Fitting a minibinder to a GNAT family acetyltransferase

This site poses a problem of mixed chemistry. Along the target's strands and neighbouring loops, hydrophobic side chains lie among charged ones and exposed backbone groups. A binder has to cover the greasy parts without burying a charge or a hydrogen-bonding group that has no partner.

The target is a GNAT family acetyltransferase from Betaproteobacteria: MKAPQVNVQQLGLEPADDGDFEALLALRIAAMREGLERLGRFDPARVRERLGRSFSPANTRHILLDGQRVGFMAVTRGESMWRLDHLYVDPACAAQGIGGWALGRILGEADAEGVAVALTALKRSDANRFYERHGFRRIDENDWDVHYLRPAQNRSPRQES

The starting binder is a helical protein of 73 residues: MDEAERAFTDALLPFAADYILSGEDLDEVERRFVEEMRRRGLSEEEVRRLGRRFYRYLRNPYFREFVREAHRN

All structures and outcomes here are computed predictions, and none has been measured. Each round makes one or more replacements in the baseline, the best design so far. Replacements are always in the binder, and every residue cited with a number above 73 belongs to the target.

1. What does E5Q+R56H+N60M do to the starting design? E5, in helix 1, grazes target R83, T120 and H147. R56, in helix 3, forms a salt bridge with D140, and loop residue N60 hydrogen-bonds to the backbone of I139. Result: The variant comes out far behind in the prediction, with no reliable pose. Histidine is shorter than arginine and mostly neutral, and methionine lacks asparagine's amide, so lost polar links are a plausible cause, though no single replacement can be blamed.

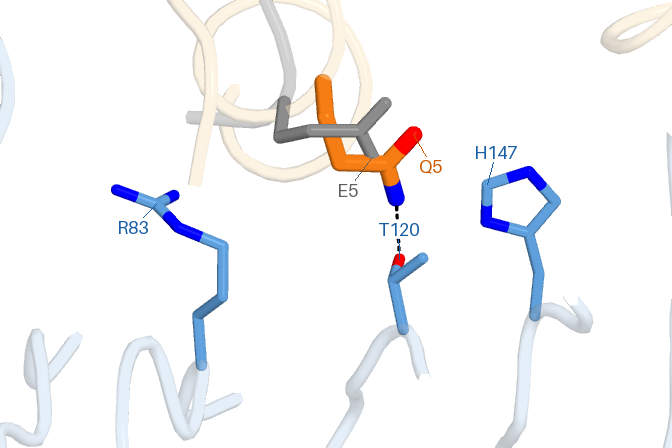
E5Q near target R83, T120 and H147, with the old side chain gray, the new one orange and target residues blue. In every panel, a dashed line is a polar contact in that particular model; the text counts only contacts that most of the models share.

2. How does L13R+R53N+N60I fare? L13, in helix 1, rests on target S80 and M81. R53, in helix 3, lies against H147 and hydrogen-bonds to it, while N60 bonds to the I139 backbone. Result: It falls far behind, and the prediction cannot place it with confidence. A charge beside M81, a shorter reach toward H147 and a missing amide could each contribute.

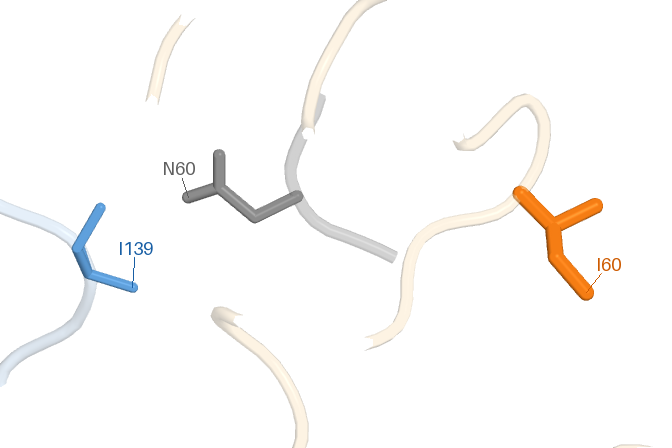
N60I beside target I139, overlaid on the baseline's pose.

3. What follows from E5L+R56E+Y62F? E5 lightly touches target R83, R56 pairs with D140, and Y62, in helix 4, leans on R137. Result: No dependable complex emerges, leaving this variant far behind in the prediction. Glutamate at 56 would face another acid and probably be repelled, although the other replacements may matter too.

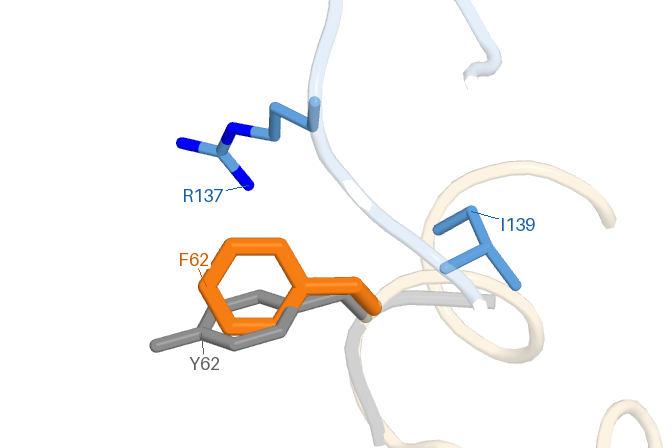
Y62F near target R137 and I139, overlaid on the baseline's pose.

4. What about E5D+F66W? E5 sits at the edge of the interface, and F66, in helix 4, covers target A116, L149 and P151. Result: The pair comes out behind in the prediction. D5 only brushes R83, while W66 keeps the old contacts and adds M81. Elsewhere, Y57 takes over from R53 in bonding to H147, L13 leaves M81 and F63 leaves L149. The larger ring may be displacing its neighbours, but its effect cannot be separated from that of E5D.

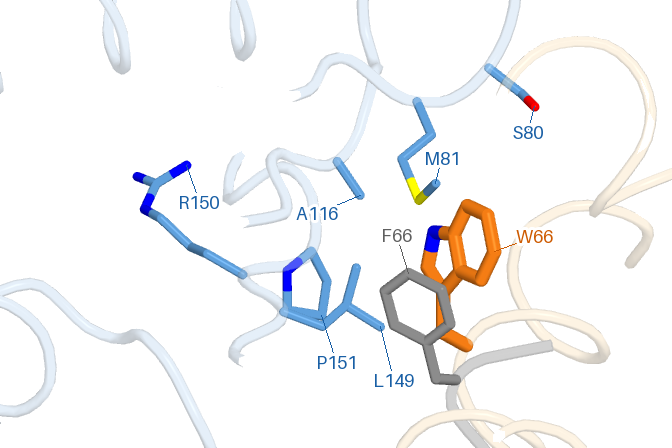
F66W among target M81, A116, L149 and P151.

5. How does F66V compare? It puts a small, branched side chain where phenylalanine meets target A116, L149 and P151. Result: Valine comes out ahead in the prediction, and F66V enters the baseline. V66 gives up A116 but stays on L149 and P151. A compact hydrophobic group may let helix 4 settle more comfortably, since Y62 now reaches further across the target.

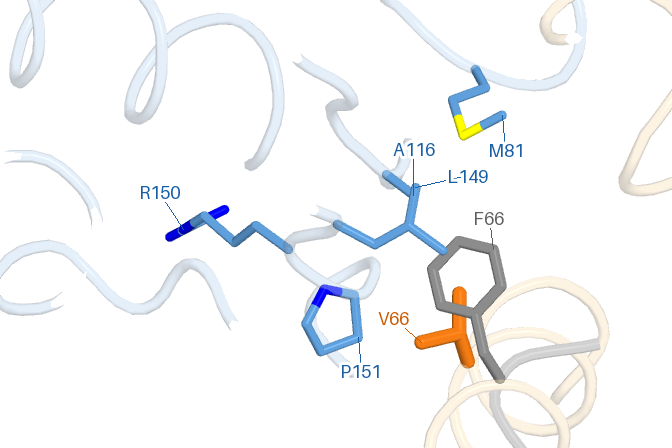
F66V near target A116, L149 and P151.

6. What happens with Y62L? In this baseline, Y62 lies against target R137, I139 and P151 and hydrogen-bonds to the backbone of L149. Result: The prediction puts leucine far behind and finds no trustworthy pose. Leucine can reproduce neither the flat ring nor the hydroxyl, so in this setting a purely greasy substitute seems a poor match for the partly polar surface.

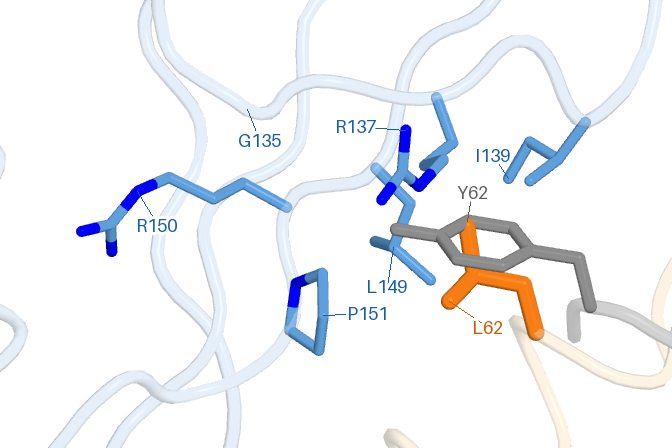
Y62L near target R137, I139, L149 and P151.

7. Where does E5D+R6L+N60D land? E5 grazes target R83, R6 in helix 1 presses against that same arginine despite their like charges, and N60 bonds to the I139 backbone. Result: It lands far behind in the prediction, without a settled pose. Any relief from removing the like charge is not enough. Aspartate cannot donate a hydrogen bond as asparagine does and would bring an acid near D140, which may be part of the cost.

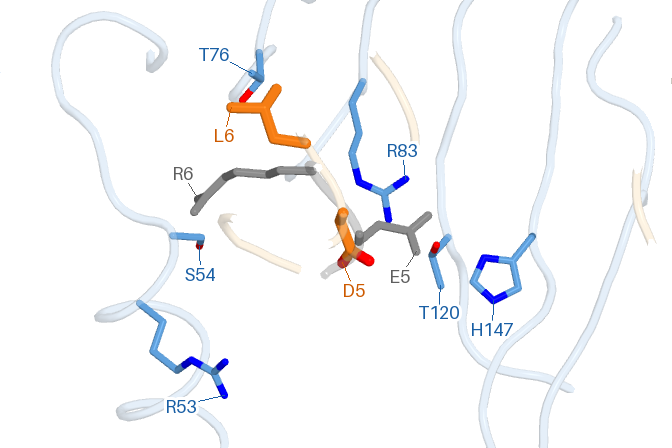
E5D+R6L near target T76, R83, T120 and H147.

8. What is the effect of Y62T+A70Q? Y62 spans target R137, I139 and P151 and bonds to the L149 backbone, while A70, further along helix 4, just reaches A152. Result: This pair comes out ahead in the prediction, and both replacements are carried forward. T62 keeps only R137, but Q70 hydrogen-bonds to the backbones of G114 and A152 and rests on A116. Binder E69 gains a salt bridge with R137, which V66 now touches too, while L13 leaves S80. Tyrosine is therefore dispensable here, perhaps because the new polar links compensate, though the credit belongs to the pair.

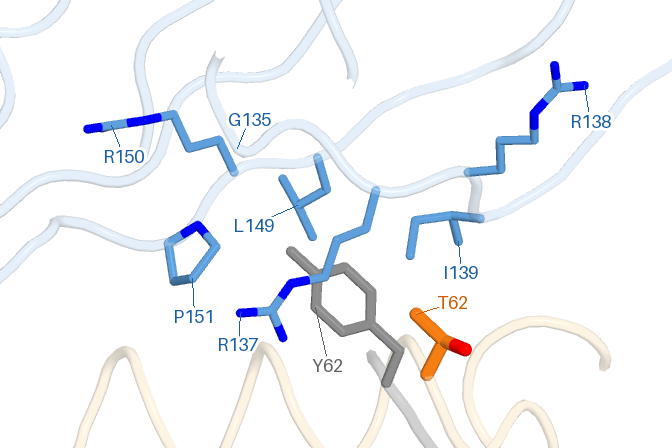
Y62T near target R137, I139, L149 and P151.

9. How does the baseline respond to L13F+R56Q+N60I? L13 touches target M81, R56 pairs with D140, and N60 bonds to the I139 backbone. Result: The variant trails far behind in the prediction. F13 spreads over M81, A116 and L149, but Q56 finds no lasting partner and I60 merely rests on I139. Y57 also loses D140, F63 loses I139 and V66 loses R137. Added hydrophobic contact apparently cannot make up for a looser hold around I139 and D140.

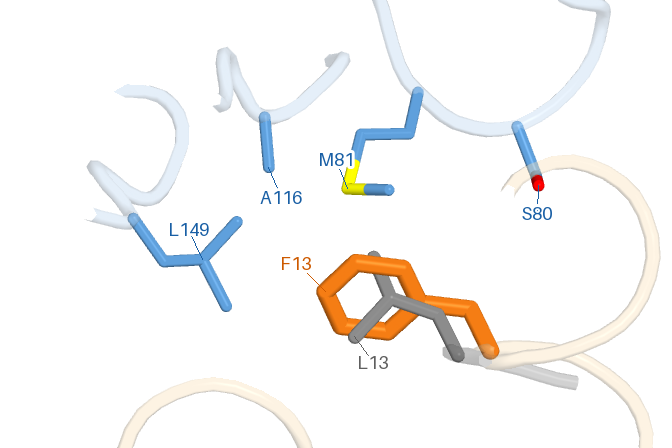
L13F near target M81, A116 and L149.

10. What comes of R56N+E65W? R56 holds the salt bridge to target D140, and E65, in helix 4, skims R137. Result: The prediction leaves this pair far behind. N56 makes no stable contact, W65 settles on P151, and E69 loses its salt bridge with R137. Although Q70 gains contact with V115 and a bond to the A116 backbone, the lost charge pairs probably count for more.

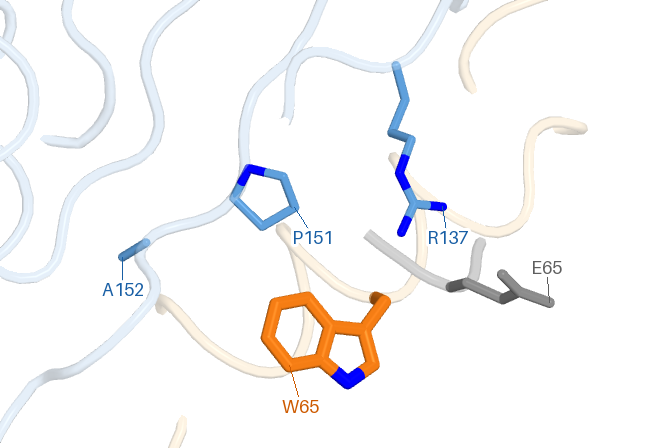
E65W near target R137, P151 and A152.

11. What does E5R+R56H+F63Y bring? E5 now lies against target R83, R56 pairs with D140, and F63, in helix 4, covers I139 and L149. Result: It comes out far behind, with no convincing predicted pose. Possible causes are a positive charge facing R83, the loss of the D140 partner and a hydroxyl pushed into a hydrophobic patch.

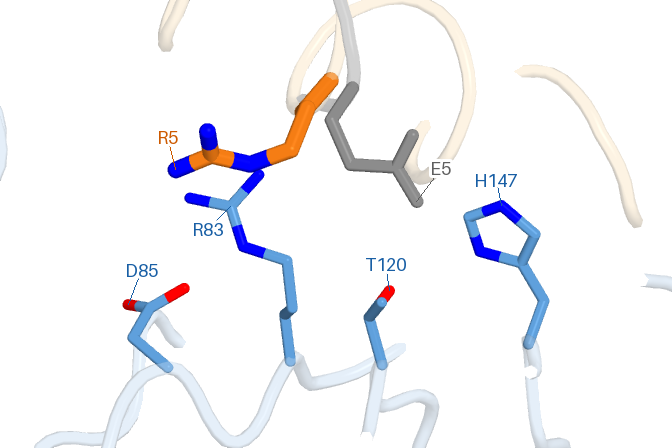
E5R near target R83, D85 and H147, overlaid on the baseline's pose.

12. How does N60A+E69L+Q70K perform? N60 bonds to the backbone of target I139. E69 pairs with R137 and touches P151, and Q70 bonds to the G114 and A152 backbones while resting on A116. Result: These replacements put the design far behind in the prediction. A60 just rests on I139, L69 hardly reaches P151, and K70 turns to S80. Among other shifts, F63 slips off I139 and binder D10 loses a backbone hydrogen bond with S80. Giving up directional polar links at all three edited positions is the likely cause.

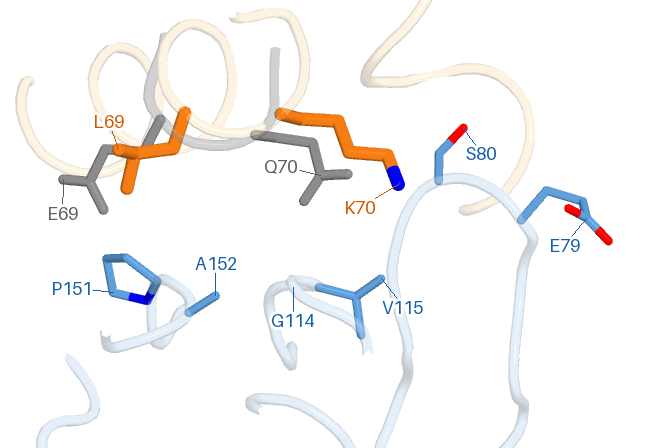
E69L+Q70K near target S80, G114, P151 and A152, with the old binder overlaid on the new pose.

13. What about R53N+F63L+Q70I? R53 hydrogen-bonds to target H147, F63 covers I139 and L149, and Q70 links to the G114 and A152 backbones. Result: The prediction yields no secure placement, and the variant finishes far behind. Separate parts of the interface change at once, so the cost could lie in the shorter polar group, the smaller hydrophobic group or the lost amide.

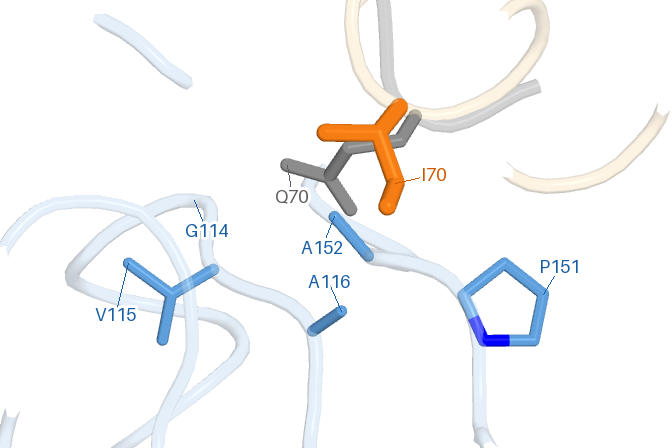
Q70I near target G114, A116 and A152.

14. What does Q70I do alone? Glutamine here rests on target A116 and bonds to the G114 and A152 backbones. Result: Isoleucine comes out behind in the prediction. It lies against A116 and P151, but its side chain cannot hydrogen-bond, which suggests that these loops prefer a polar partner. The drop is smaller than in round 13, so R53N, F63L or both add to the loss there.

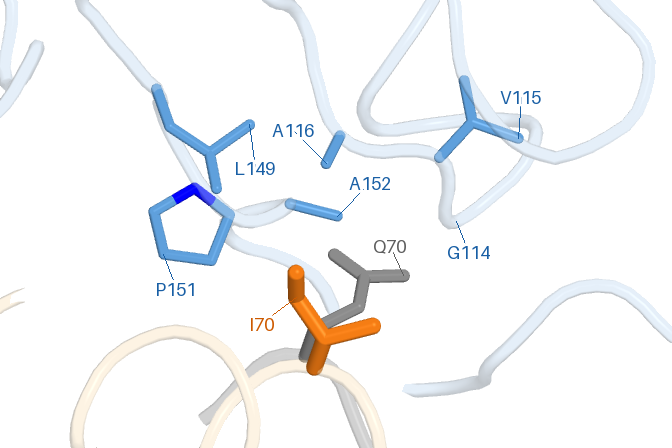
Q70I near target G114, A116, P151 and A152.

15. How does V66K turn out? V66 nestles against target R137, L149 and P151. Result: Lysine ends up far behind in the prediction, with no credible pose. It would place a long, charged side chain on a hydrophobic spot beside a positive arginine, and both features are likely to be unfavorable.

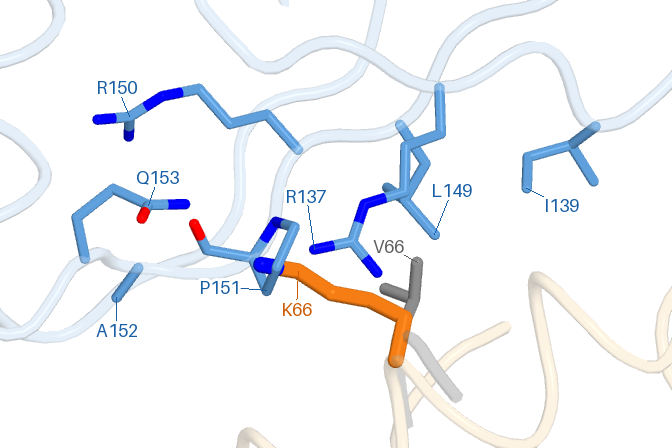
V66K near target R137, L149 and P151, overlaid on the baseline's pose.

16. What changes with T9M+D10N+H71Y? In helix 1, T9 touches target M81 and D10 makes a backbone hydrogen bond with S80. H71, in helix 4, has no consistent target contact. Result: The trio comes out ahead in the prediction and becomes the baseline. M9 stays on M81, N10 only brushes G78, E79 and S80, and Y71 has no regular partner. These contacts do not explain the gain. Methionine may fit M81 better, or removing an acid near E79 may help, but neither is tested alone.

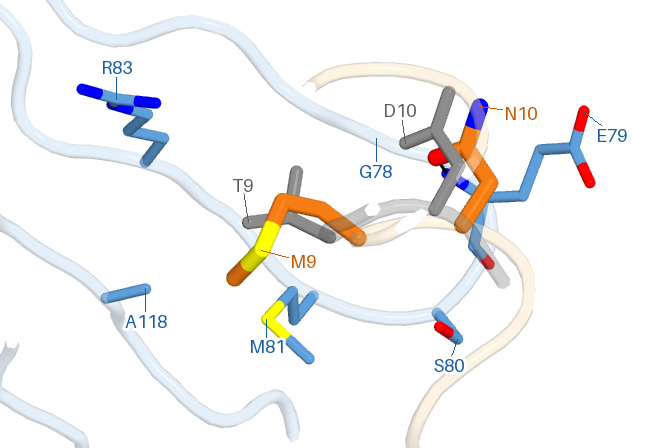
T9M+D10N near target G78, E79, S80 and M81.

17. Where does L13M+V66D+Q70V leave the design? L13 touches target M81, V66 sits on R137, L149 and P151, and Q70 bonds to the G114 and A152 backbones. Result: It comes out far behind in the prediction and lacks a reliable pose. Aspartate at 66 may be costly to bury even beside an arginine, and valine at 70 lacks the amide. The share of L13M is unknown.

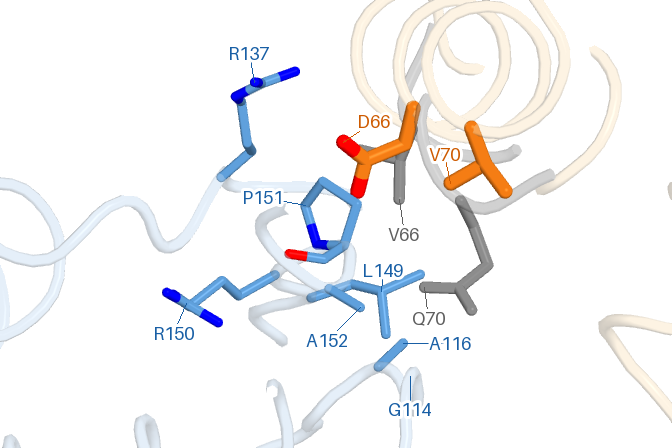
V66D+Q70V near target G114, R137, L149, P151 and A152, overlaid on the baseline's pose.

The best design is the one from round 16, carrying T9M+D10N+Y62T+F66V+A70Q+H71Y. It comes out far ahead of the start in the prediction, with a confidently modelled interface.

Its sequence is: MDEAERAFMNALLPFAADYILSGEDLDEVERRFVEEMRRRGLSEEEVRRLGRRFYRYLRNPTFREVVREQYRN

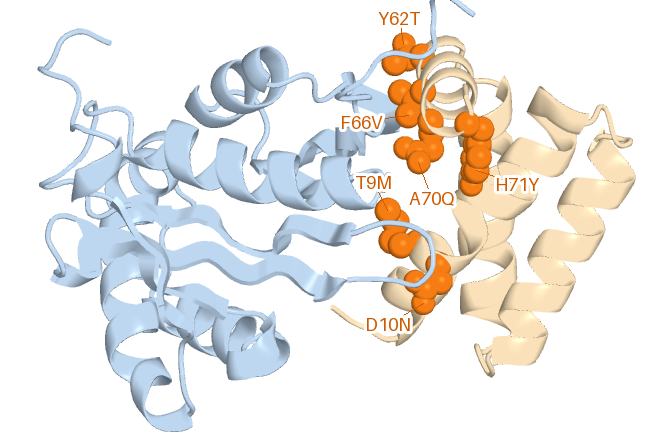
The whole final complex, with the target pale blue, the binder pale orange and side chains that differ from the start as orange spheres.

What does this target want from a binder? The predictions favor a modest hydrophobic centre ringed by polar links. Binder F63 covers target I139 and L149, and a small hydrophobic residue at 66 fits L149 and P151. Helix 1 supplies M9 and L13 against target M81 and P14 against S80, while Y57 lies on I139 and D140.

Around these, the predictions favor a long positive side chain at 56 for target D140, an amide at 60 for the I139 backbone, and glutamine at 70 for the G114 and A152 backbones. Every variant that replaces R56 or N60 falls far behind, though always alongside other replacements. The modelled interface also uses R53 to hydrogen-bond to H147, and acids at 5 and 69 to pair with R83 and R137. Threonine suits position 62, at least together with Q70.

The predictions argue against a charge at 66, and probably a large ring there too, as well as against leucine in place of Y62. They also disfavor trading salt bridges or backbone hydrogen bonds for extra hydrophobic contact.